# Substitution by substitution: a nanobody against an AMP-dependent synthetase/ligase domain

The target is an AMP-dependent synthetase/ligase domain-containing protein from Bdelloidea: MLFTFFFVFFIGYYGDEEKTREAIDQDGWLHTGDVGEWTSTGALKIIDRTKHIFKLSQGKYIAPERLEDVYVRSRWVSQIFVDGISTEQSVVAVVIPDEDYVRKHFKSTSKSVTSFADLCKDAKLNEIIFNDLYKLAEKYKLKSYETLSDIYIHPELFSQNNGLLTVTLKTRRTNARQNFEPIIKSLYDVDRRKVNNIE

The starting nanobody, numbered sequentially rather than by an antibody scheme: QVQLVESGGGLVQAGGSLRLSCAASGSTFDRLSVGWYRQAPGKQRDFLAVIAIFGSTSYADSVKGRFTISRDNAKNTAYLQMNSLKVEDTAVYYCAAGLRVNYPPSYWGQGTQVTVSS

The two are predicted to dock like this:
Amino acid sequence: MLFTFFFVFFIGYYGDEEKTREAIDQDGWLHTGDVGEWTSTGALKIIDRTKHIFKLSQGKYIAPERLEDVYVRSRWVSQIFVDGISTEQSVVAVVIPDEDYVRKHFKSTSKSVTSFADLCKDAKLNEIIFNDLYKLAEKYKLKSYETLSDIYIHPELFSQNNGLLTVTLKTRRTNARQNFEPIIKSLYDVDRRKVNNIE
Amino acid sequence: QVQLVESGGGLVQAGGSLRLSCAASGSTFDRLSVGWYRQAPGKQRDFLAVIAIFGSTSYADSVKGRFTISRDNAKNTAYLQMNSLKVEDTAVYYCAAGLRVNYPPSYWGQGTQVTVSS
């Protein structure tokens, strides 16, 4: 079934055998640059692009757009960027909250908090959003390595102007990874507890 | 919904070793980070060590190199191996657990006494 599906999808360019050979590997498979999975009903679902797949430790692969599609279902979330480091065993995320939803449903513990950027620094809001994302991971039966181990709350939307979205409004993942690299690394840093001195 | 039970405490000579165990029940252990804390009489509770769900560890400077945290998810148990014990290590030792390694734990054990004699 899978072989027949790919053969029908790309039989070749009529009258151009050279392009056909360059697009098809020696086993007769067309490499679309997409990642798929079989559903419980036997359908092929496209879940990500091969160039965006990254590996965690222990041979676990992550399709970050698939996970983002689950986590963005949170009403607290406007945008989410799921990432990971190849030496780590789980994913983390940069989360841009939905400002209107936060202002309506979150009561700050400080009277001096007036900006959205200040709200994004609030530890209680961070906990609320993390717990909601954790519940989504449970609801959609994500694997343990697909469950967010930590998050960073960021106030600025990804856009074309800041170089984080394409013209088609897709995440420029290489740019986002570079932009947030120190933050992503810090989310895995278990020594960060010493700064917080939390009991 | 998660219960933590410490064991392995007791009396030990200075320079000796002791291994504490933290057995978890009631919830899925492999989803929790686990930490060890201690409290001497009249003092604040001190952080000692933490292990994330996938094994990354962090230690307080006062115990780094002497204490080793580990976990066995098949047994729902975390361990604290304590070597080169000092009289200053005398305290009640607590196991604690939570979803995020860098945030306050949500679950606490009742503690086990460790006494280091000179």
């Amino acid at each position: 079934m899978l072989f027949t599906f790919f053969f029908v999808f790309f039989i070749g360019y009529y009258g151009d055998e050279e392009k056909t050979r360059e697009a098809i590997d020696q086993d007769g498979w067309l490499h679309t640059g997409d990642v798929g999975e079989w559903t419980s009903t036997g359908a092929l679902k496209i879940i990500d692009r091969t160039k965006h797949i990254f590996k965690l430790s222990q041979g676990k692969y992550i399709a970050p757009e698939r996970l983002e599609d689950v986590y963005v279902r949170s009403r607290w979330v406007s945008q989410i960027f799921v990432d990971g480091i190849s030496t780590e065993q789980s994913v983390v995320a940069v989360v841009i909250p939905d400002e209107d939803y936060v202002r309506k449903h979150f009561k700050s513990t400080s009277k001096s908090v007036t900006s959205f950027a200040d709200l994004c620094k609030d530890a209680k809001l961070n906990e609320i959003i993390f717990n909601d994302l954790y519940k989504l991971a449970e609801k959609y039966k994500l694997k343990s390595y697909e469950t967010l181990s930590d998050i960073y709350i960021h106030p600025e939307l990804f856009s074309q102007n800041n170089g984080l979205l394409t013209v088609t409004l897709k995440t420029r993942r290489t740019n986002a990874r570079q932009n947030f690299e120190p933050i992503i690394k810090s989310l895995y840093d278990v020594d960060r507890r010493k700064v917080n001195n939390i009991e | 919904q998660v219960q933590l039970v410490e064991s392995g405490g007791g009396l030990v000579q200075a320079g000796g070793s002791l291994r504490l165990s933290c057995a978890a029940s009631g919830s899925t252990f492999d989803r929790l980070s686990v930490g060890w804390y201690r409290q001497a009489p009249g003092k604040q509770r001190d952080f000692l060590a933490v292990i994330a769900i996938f094994g990354s560890t962090s230690y307080a400077d006062s115990v780094k190199g002497r204490f080793t945290i580990s976990r066995d998810n098949a047994k729902n148990t975390a361990y604290l191996q304590m070597n080169s014990l000092k009289v200053e290590d005398t305290a009640v030792y607590y196991c604690a657990a939570g979803l995020r390694v860098n945030y306050p734990p949500s679950y606490w054990g009742q503690g086990t006494q460790v006494t280091v004699s000179s």

Every structure and binding effect described here is computed, not measured.

## 1. S56→W and V101→Q

Would ordering S56→W with V101→Q give me a better binder than the starting design? No, a far worse one is predicted, so the start remains the incumbent.

The binder's S56, in CDR2, only grazes the target's V190, while V101, in CDR3, rests against it. The variant has no reliable placement on the target. Glutamine may spoil a hydrophobic contact, or tryptophan may be too bulky.

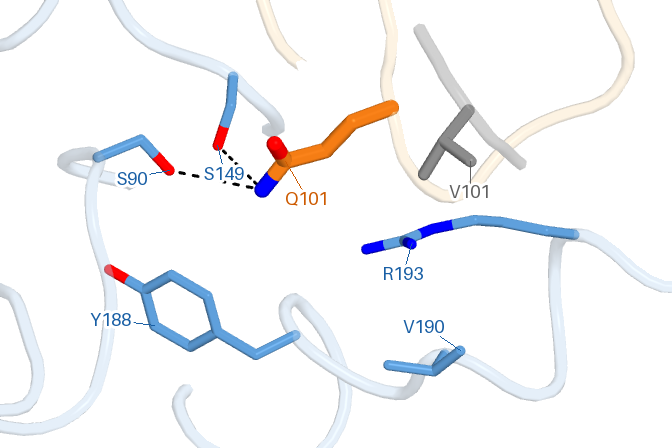
V101→Q near target residues Y188, V190 and R193, with the old side chain in gray, the new one in orange and the target's residues in blue. Here and below, any dashes link polar atoms that lie close in one sampled model; the text follows the consensus of the predictions, so the two can differ.

## 2. V50→Q and S56→K

Which bin takes V50→Q with S56→K: stronger, weaker or no change? Weaker, by a large predicted margin.

The binder's V50, in CDR2, has no lasting target contact, and S56 has little. With no credible complex for the variant, contacts cannot explain the loss or assign it to either substitution.

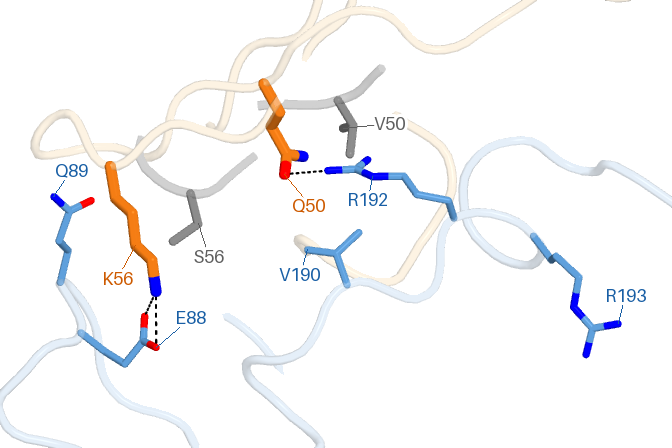
S56→K and V50→Q, with target residues E88, Q89, V190 and R192.

## 3. F54→T and V101→S

Is the variant with F54→T and V101→S worse at binding than the incumbent? Yes, it is predicted to be worse.

F54, in CDR2, lies against the target's Q89, S90 and S144 and makes a backbone hydrogen bond to Q89. Threonine holds none of these contacts, and S101 merely brushes the target's V190 and R193. The binder's R100 gains a salt bridge to E127, but its N102 loses a hydrogen bond to the D189 backbone. Both smaller, polar side chains probably give up useful packing.

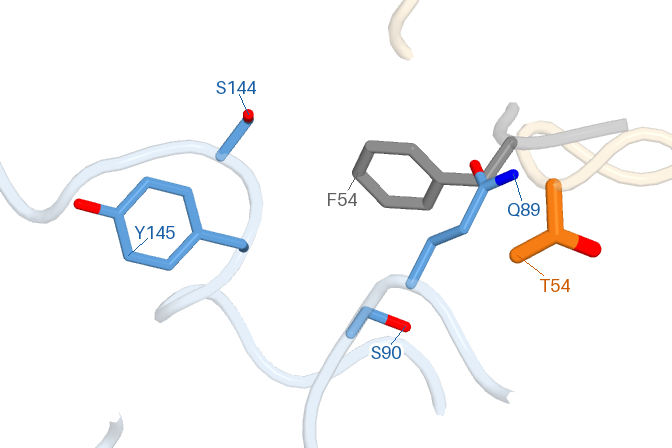
F54→T beside target residues Q89, S90, S144 and Y145.

## 4. R100→T and N102→W

Would R100→T with N102→W buy me a better binder? No, the prediction is much worse.

In the incumbent's CDR3, R100 forms a salt bridge with the target's D150, hydrogen-bonds to N126 and leans on F130. N102 bonds to the target's D189 backbone and sits against R192 and R193. The variant cannot be placed with confidence, plausibly because threonine lacks arginine's reach and charge, or because tryptophan crowds the loop.

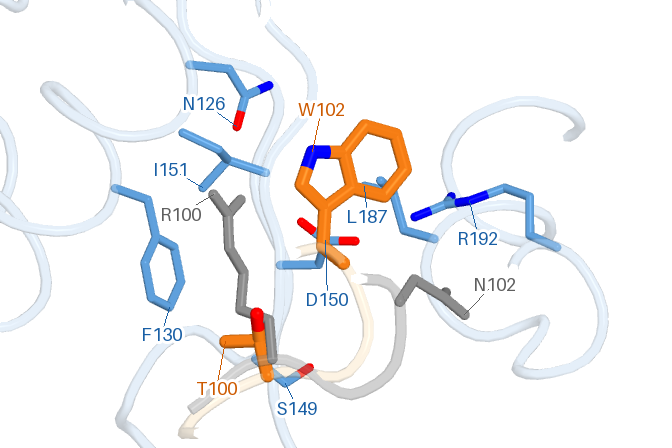
R100→T and N102→W laid onto the incumbent's pose, with target residues N126, F130, D150 and R192.

## 5. Y59→R and V101→F

Stronger, weaker or unchanged: where do Y59→R and V101→F land? Much weaker, in the prediction.

Y59, in CDR2, has only a glancing contact with the target's D191, and the variant finds no dependable binding mode. Phenylalanine keeps position 101 hydrophobic but may not fit against the target's V190. Arginine could also be unwelcome near the target's basic R192–K194 stretch.

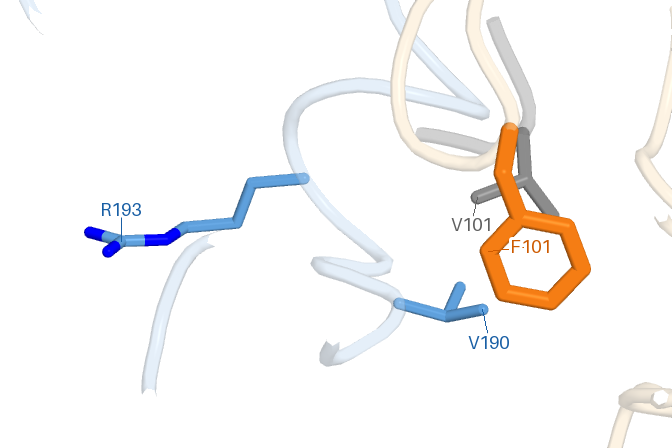
V101→F next to target residues V190 and R193.

## 6. S56→E and N102→S

Do S56→E and N102→S leave the binder worse than the incumbent? Yes, its modelled binding is weaker.

E56 makes fuller contact with the target's V190, but brings a negative charge close to E88. S102 hydrogen-bonds to the target's D150 instead of the D189 backbone, keeping contact with R192 but not R193. The pose shifts, and the binder's Y103 reaches A123. Repulsion from E88 is a reasonable suspect, though it is not tested alone.

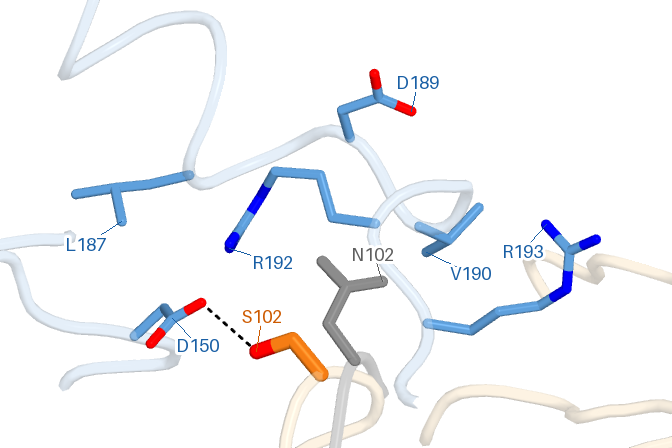
N102→S among target residues D150, D189, R192 and R193.

## 7. F54→Y and S56→G

If I order F54→Y with S56→G, do I get a better binder? No, expect a far worse one.

Tyrosine adds a hydroxyl to the ring facing the target's Q89 and S90, while glycine removes the side chain near V190 and may loosen CDR2. No convincing complex emerges, so the cause stays open.

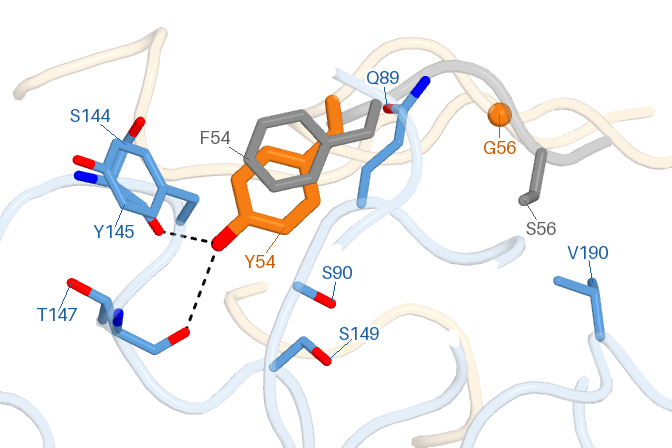
F54→Y and S56→G, with target residues Q89, S90, S144 and V190.

## 8. F54→L and L99→K

Do F54→L and L99→K belong under stronger, weaker or no change? Under weaker, and the computed drop is large.

L99, in CDR3, nestles against F130 and Y134 on a target helix. Lysine would put a charge on that aromatic patch, and leucine at 54 removes the flat ring from the target's Q89 and S90. Either could explain why the variant's position is unresolved.

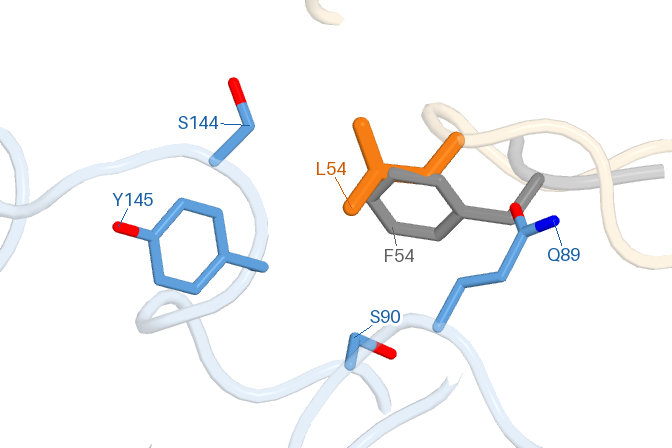
F54→L facing target residues Q89, S90, S144 and Y145.

## 9. F54→Y and S56→K

Does F54→Y with S56→K bind worse than the incumbent? No, it is predicted to bind better, and it becomes the new incumbent.

Where serine hardly reached the target, K56 forms a salt bridge with E88 and a hydrogen bond to the Y188 backbone. Y54 stays against the target's Q89 and S90, without the Q89 hydrogen bond or S144 contact. The binder's R100 adds a salt bridge to E127.

This variant differs from trial 7 only at 56, so lysine clearly outperforms glycine here, probably by complementing E88. It also makes V50→Q the likelier problem in trial 2.

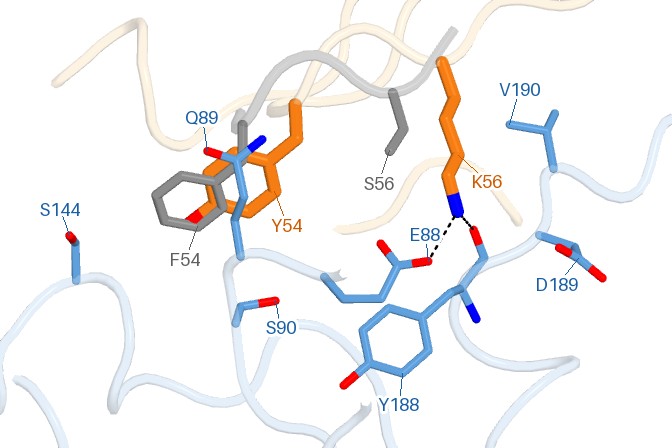
F54→Y and S56→K, with target residues E88, Q89, S90 and Y188.

## 10. Y54→F and Y59→H

Would ordering Y54→F with Y59→H improve on what I have now? No, the predicted binding is equivalent, and the incumbent stays.

F54 recovers its backbone hydrogen bond to the target's Q89 and its contact with S144. H59, like the tyrosine before it, only skims the target's R192. Either ring seems acceptable at 54, which suggests that K56 supplies most of the gain in trial 9.

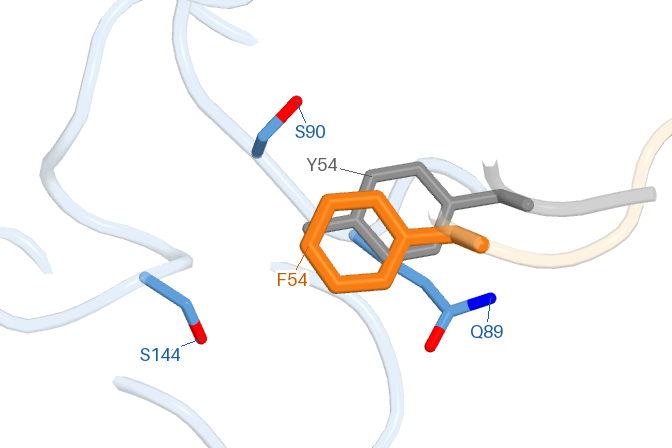
Y54→F against target residues Q89, S90 and S144.

## 11. Y59→F and Y103→F

How should Y59→F with Y103→F be sorted: stronger, weaker or no change? Stronger, by prediction, and both substitutions carry forward.

Each removes a hydroxyl. In CDR3, F103 gives up a hydrogen bond to the target's N126 but lies against both N126 and A123, while F59 loses its faint touch on R192. The binder's K56 gains contact with V190. Meanwhile its F47 leaves the target's V195, its N102 leaves V190, and its D61 loses a salt bridge to R192.

A less polar ring may suit the target helix, but these mixed changes do not clearly explain the gain.

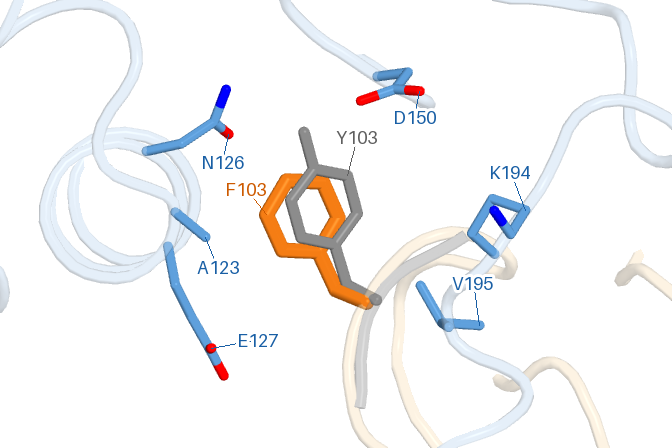
Y103→F beside target residues A123, N126 and E127.

## 12. T28→S and V101→P

Is the T28→S and V101→P variant a worse binder than the incumbent? No, it is modelled as better, and it takes over.

Position 28, in CDR1, makes no persistent target contact with either side chain. P101 rests on the target's V190 as valine did. The binder's F59 gains a backbone hydrogen bond to K194, and F103 loses contact with A123. Proline may hold CDR3 in a useful shape while staying compact and nonpolar, although its effect is not separated from that of T28→S.

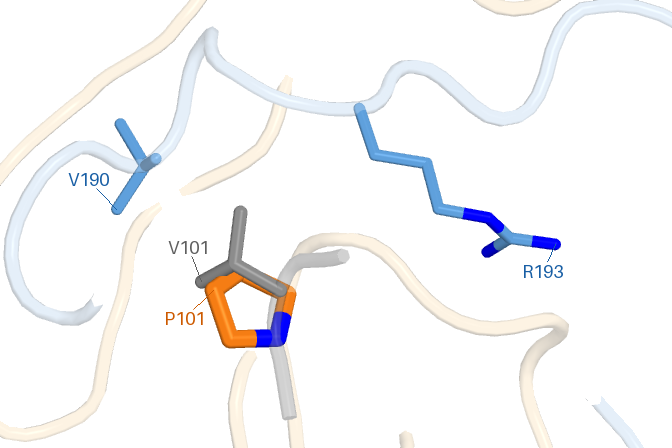
V101→P near target residues V190 and R193.

## 13. Y54→L and P104→I

Would Y54→L with P104→I get me a better binder? No, it is computed to be far worse.

In this incumbent, Y54 contacts the target's Q89 and S90, with hydrogen bonds to Q89 and the S144 backbone. Leucine retains only the packing against Q89. In CDR3, P104 sits on the target's V195, whereas isoleucine just grazes E127 and I198. Hydrophobicity alone seems insufficient, and ring shape may matter at both positions.

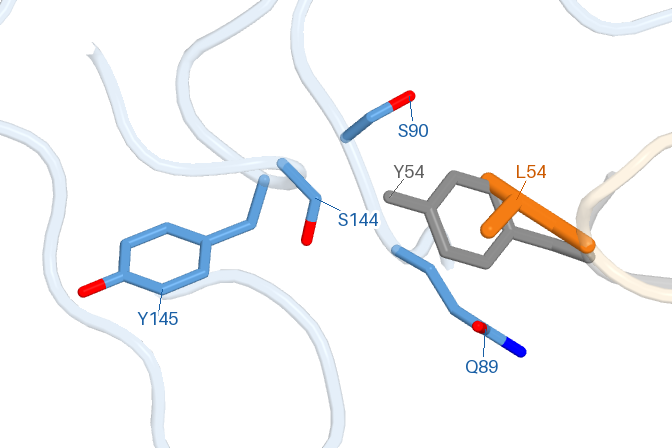
Y54→L with target residues Q89, S90, S144 and Y145.

## 14. K56→G and F103→L

Which bin fits K56→G with F103→L: stronger, weaker or no change? Weaker, with a steep predicted fall.

Glycine cannot reproduce lysine's links to the target's E88, Y188 and V190, and leucine replaces the ring lying along N126 and E127. The variant has no trustworthy pose. This echoes trial 7, also with G56, so the cost of F103→L itself is unknown.

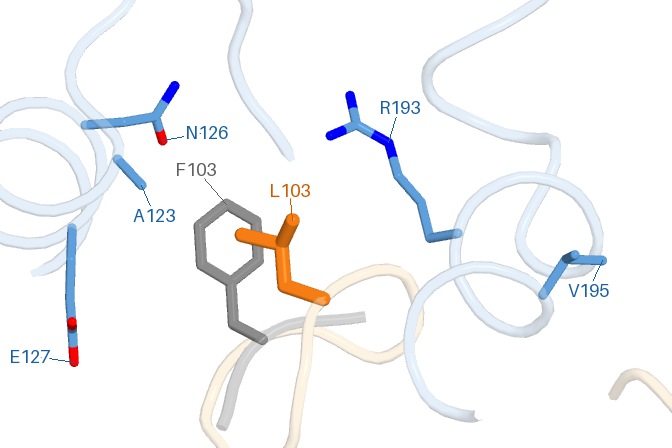
F103→L beside target residues A123, N126 and E127.

## 15. F59→W and N102→E

Do F59→W and N102→E make for worse binding than the incumbent's? Yes, the prediction is worse.

W59 loses the backbone hydrogen bond to the target's K194. N102 contacts the target's R193, including through a backbone hydrogen bond, but glutamate gives this up and sits near the like-charged D150. The binder's S58 also loses its hydrogen bond to D191.

The binder's Y37 and F47 pick up R192, and its D61 forms a salt bridge with R193, apparently without making up the difference. Despite the nearby arginines, an acid seems ill suited to 102.

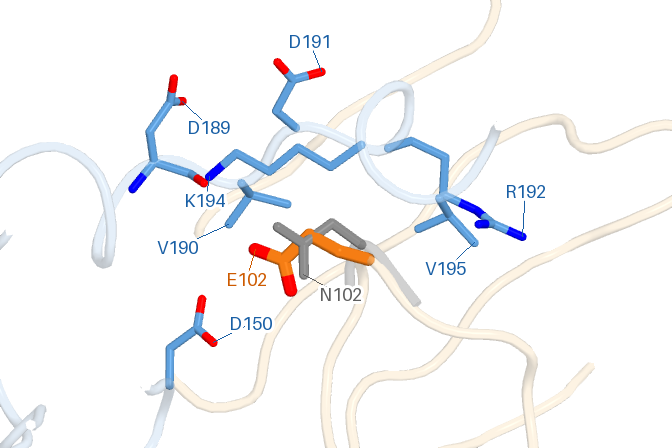
N102→E among target residues D150, D189, D191 and R192.

## 16. P101→L and P104→G

Would I get a better binder by ordering P101→L with P104→G? No, a much worse one is expected.

L101 loses proline's contact with the target's V190 and only brushes R193 and V195. G104 keeps just a trace of the contact with V195. The binder's F103 regains the target's A123, but removing both prolines plausibly costs CDR3 rigidity as well as packing.

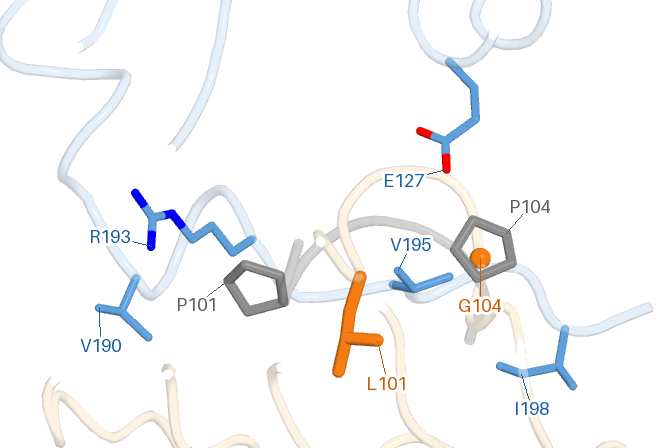
P101→L and P104→G, with target residues V190, R193, V195 and I198.

## 17. K56→Y and P101→L

Where does K56→Y with P101→L fall: stronger, weaker or no change? Far weaker, as modelled.

Tyrosine cannot form lysine's salt bridge with the target's E88, and leucine again displaces proline from beside V190. No well-defined complex is predicted, leaving both substitutions under suspicion.

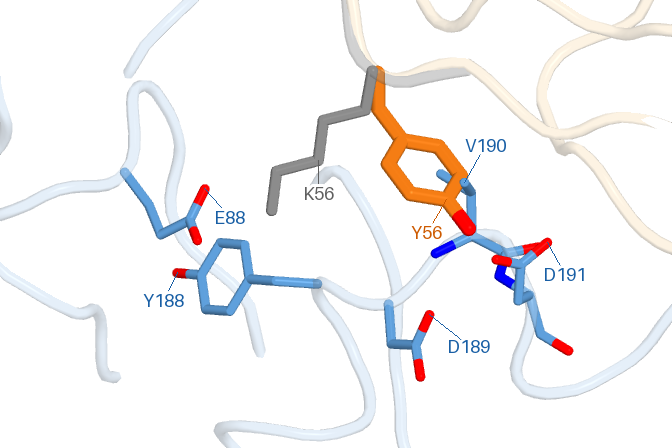
K56→Y laid onto the incumbent's pose, with target residues E88, Y188 and V190.

## The final design

The best design is the one from trial 12, carrying T28→S, F54→Y, S56→K, Y59→F, V101→P and Y103→F. Its interface is confidently modelled, and it is predicted to bind far better than the start.

Its sequence: QVQLVESGGGLVQAGGSLRLSCAASGSSFDRLSVGWYRQAPGKQRDFLAVIAIYGKTSFADSVKGRFTISRDNAKNTAYLQMNSLKVEDTAVYYCAAGLRPNFPPSYWGQGTQVTVSS

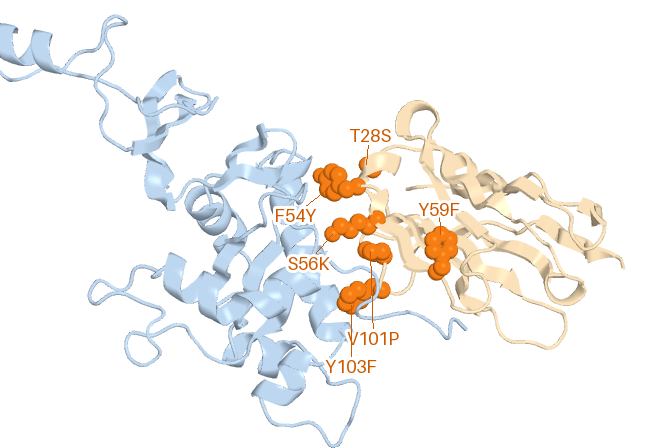
The whole final complex, with the target in pale blue, the binder in pale orange and the side chains that differ from the start as orange spheres.

## What this target wants

In CDR2, the predictions favor an aromatic residue at 54, phenylalanine or tyrosine, against the target's Q89 and S90. At 56 they favor lysine, which reaches the target's E88 and Y188. The binder's S58 hydrogen-bonds to D191, and F59 contributes through its backbone to K194.

In CDR3, the favored design keeps hydrophobic L99 on the target's F130 and Y134, and positive R100 at D150. It has a compact, nonpolar residue at 101 against V190, with proline in the best design, and neutral N102 beside R193. F103 lies along the target's N126 and E127, and P104 covers V195. The binder's framework residues Y37 and W108 add contact with the target's I198.

Since substitutions come in pairs, the warnings are tentative. The predictions lean against acids at 56 or 102, glycine or large aromatics at 56, non-aromatic residues at 54, larger or polar side chains at 101, and replacing V50, L99, R100 or P104.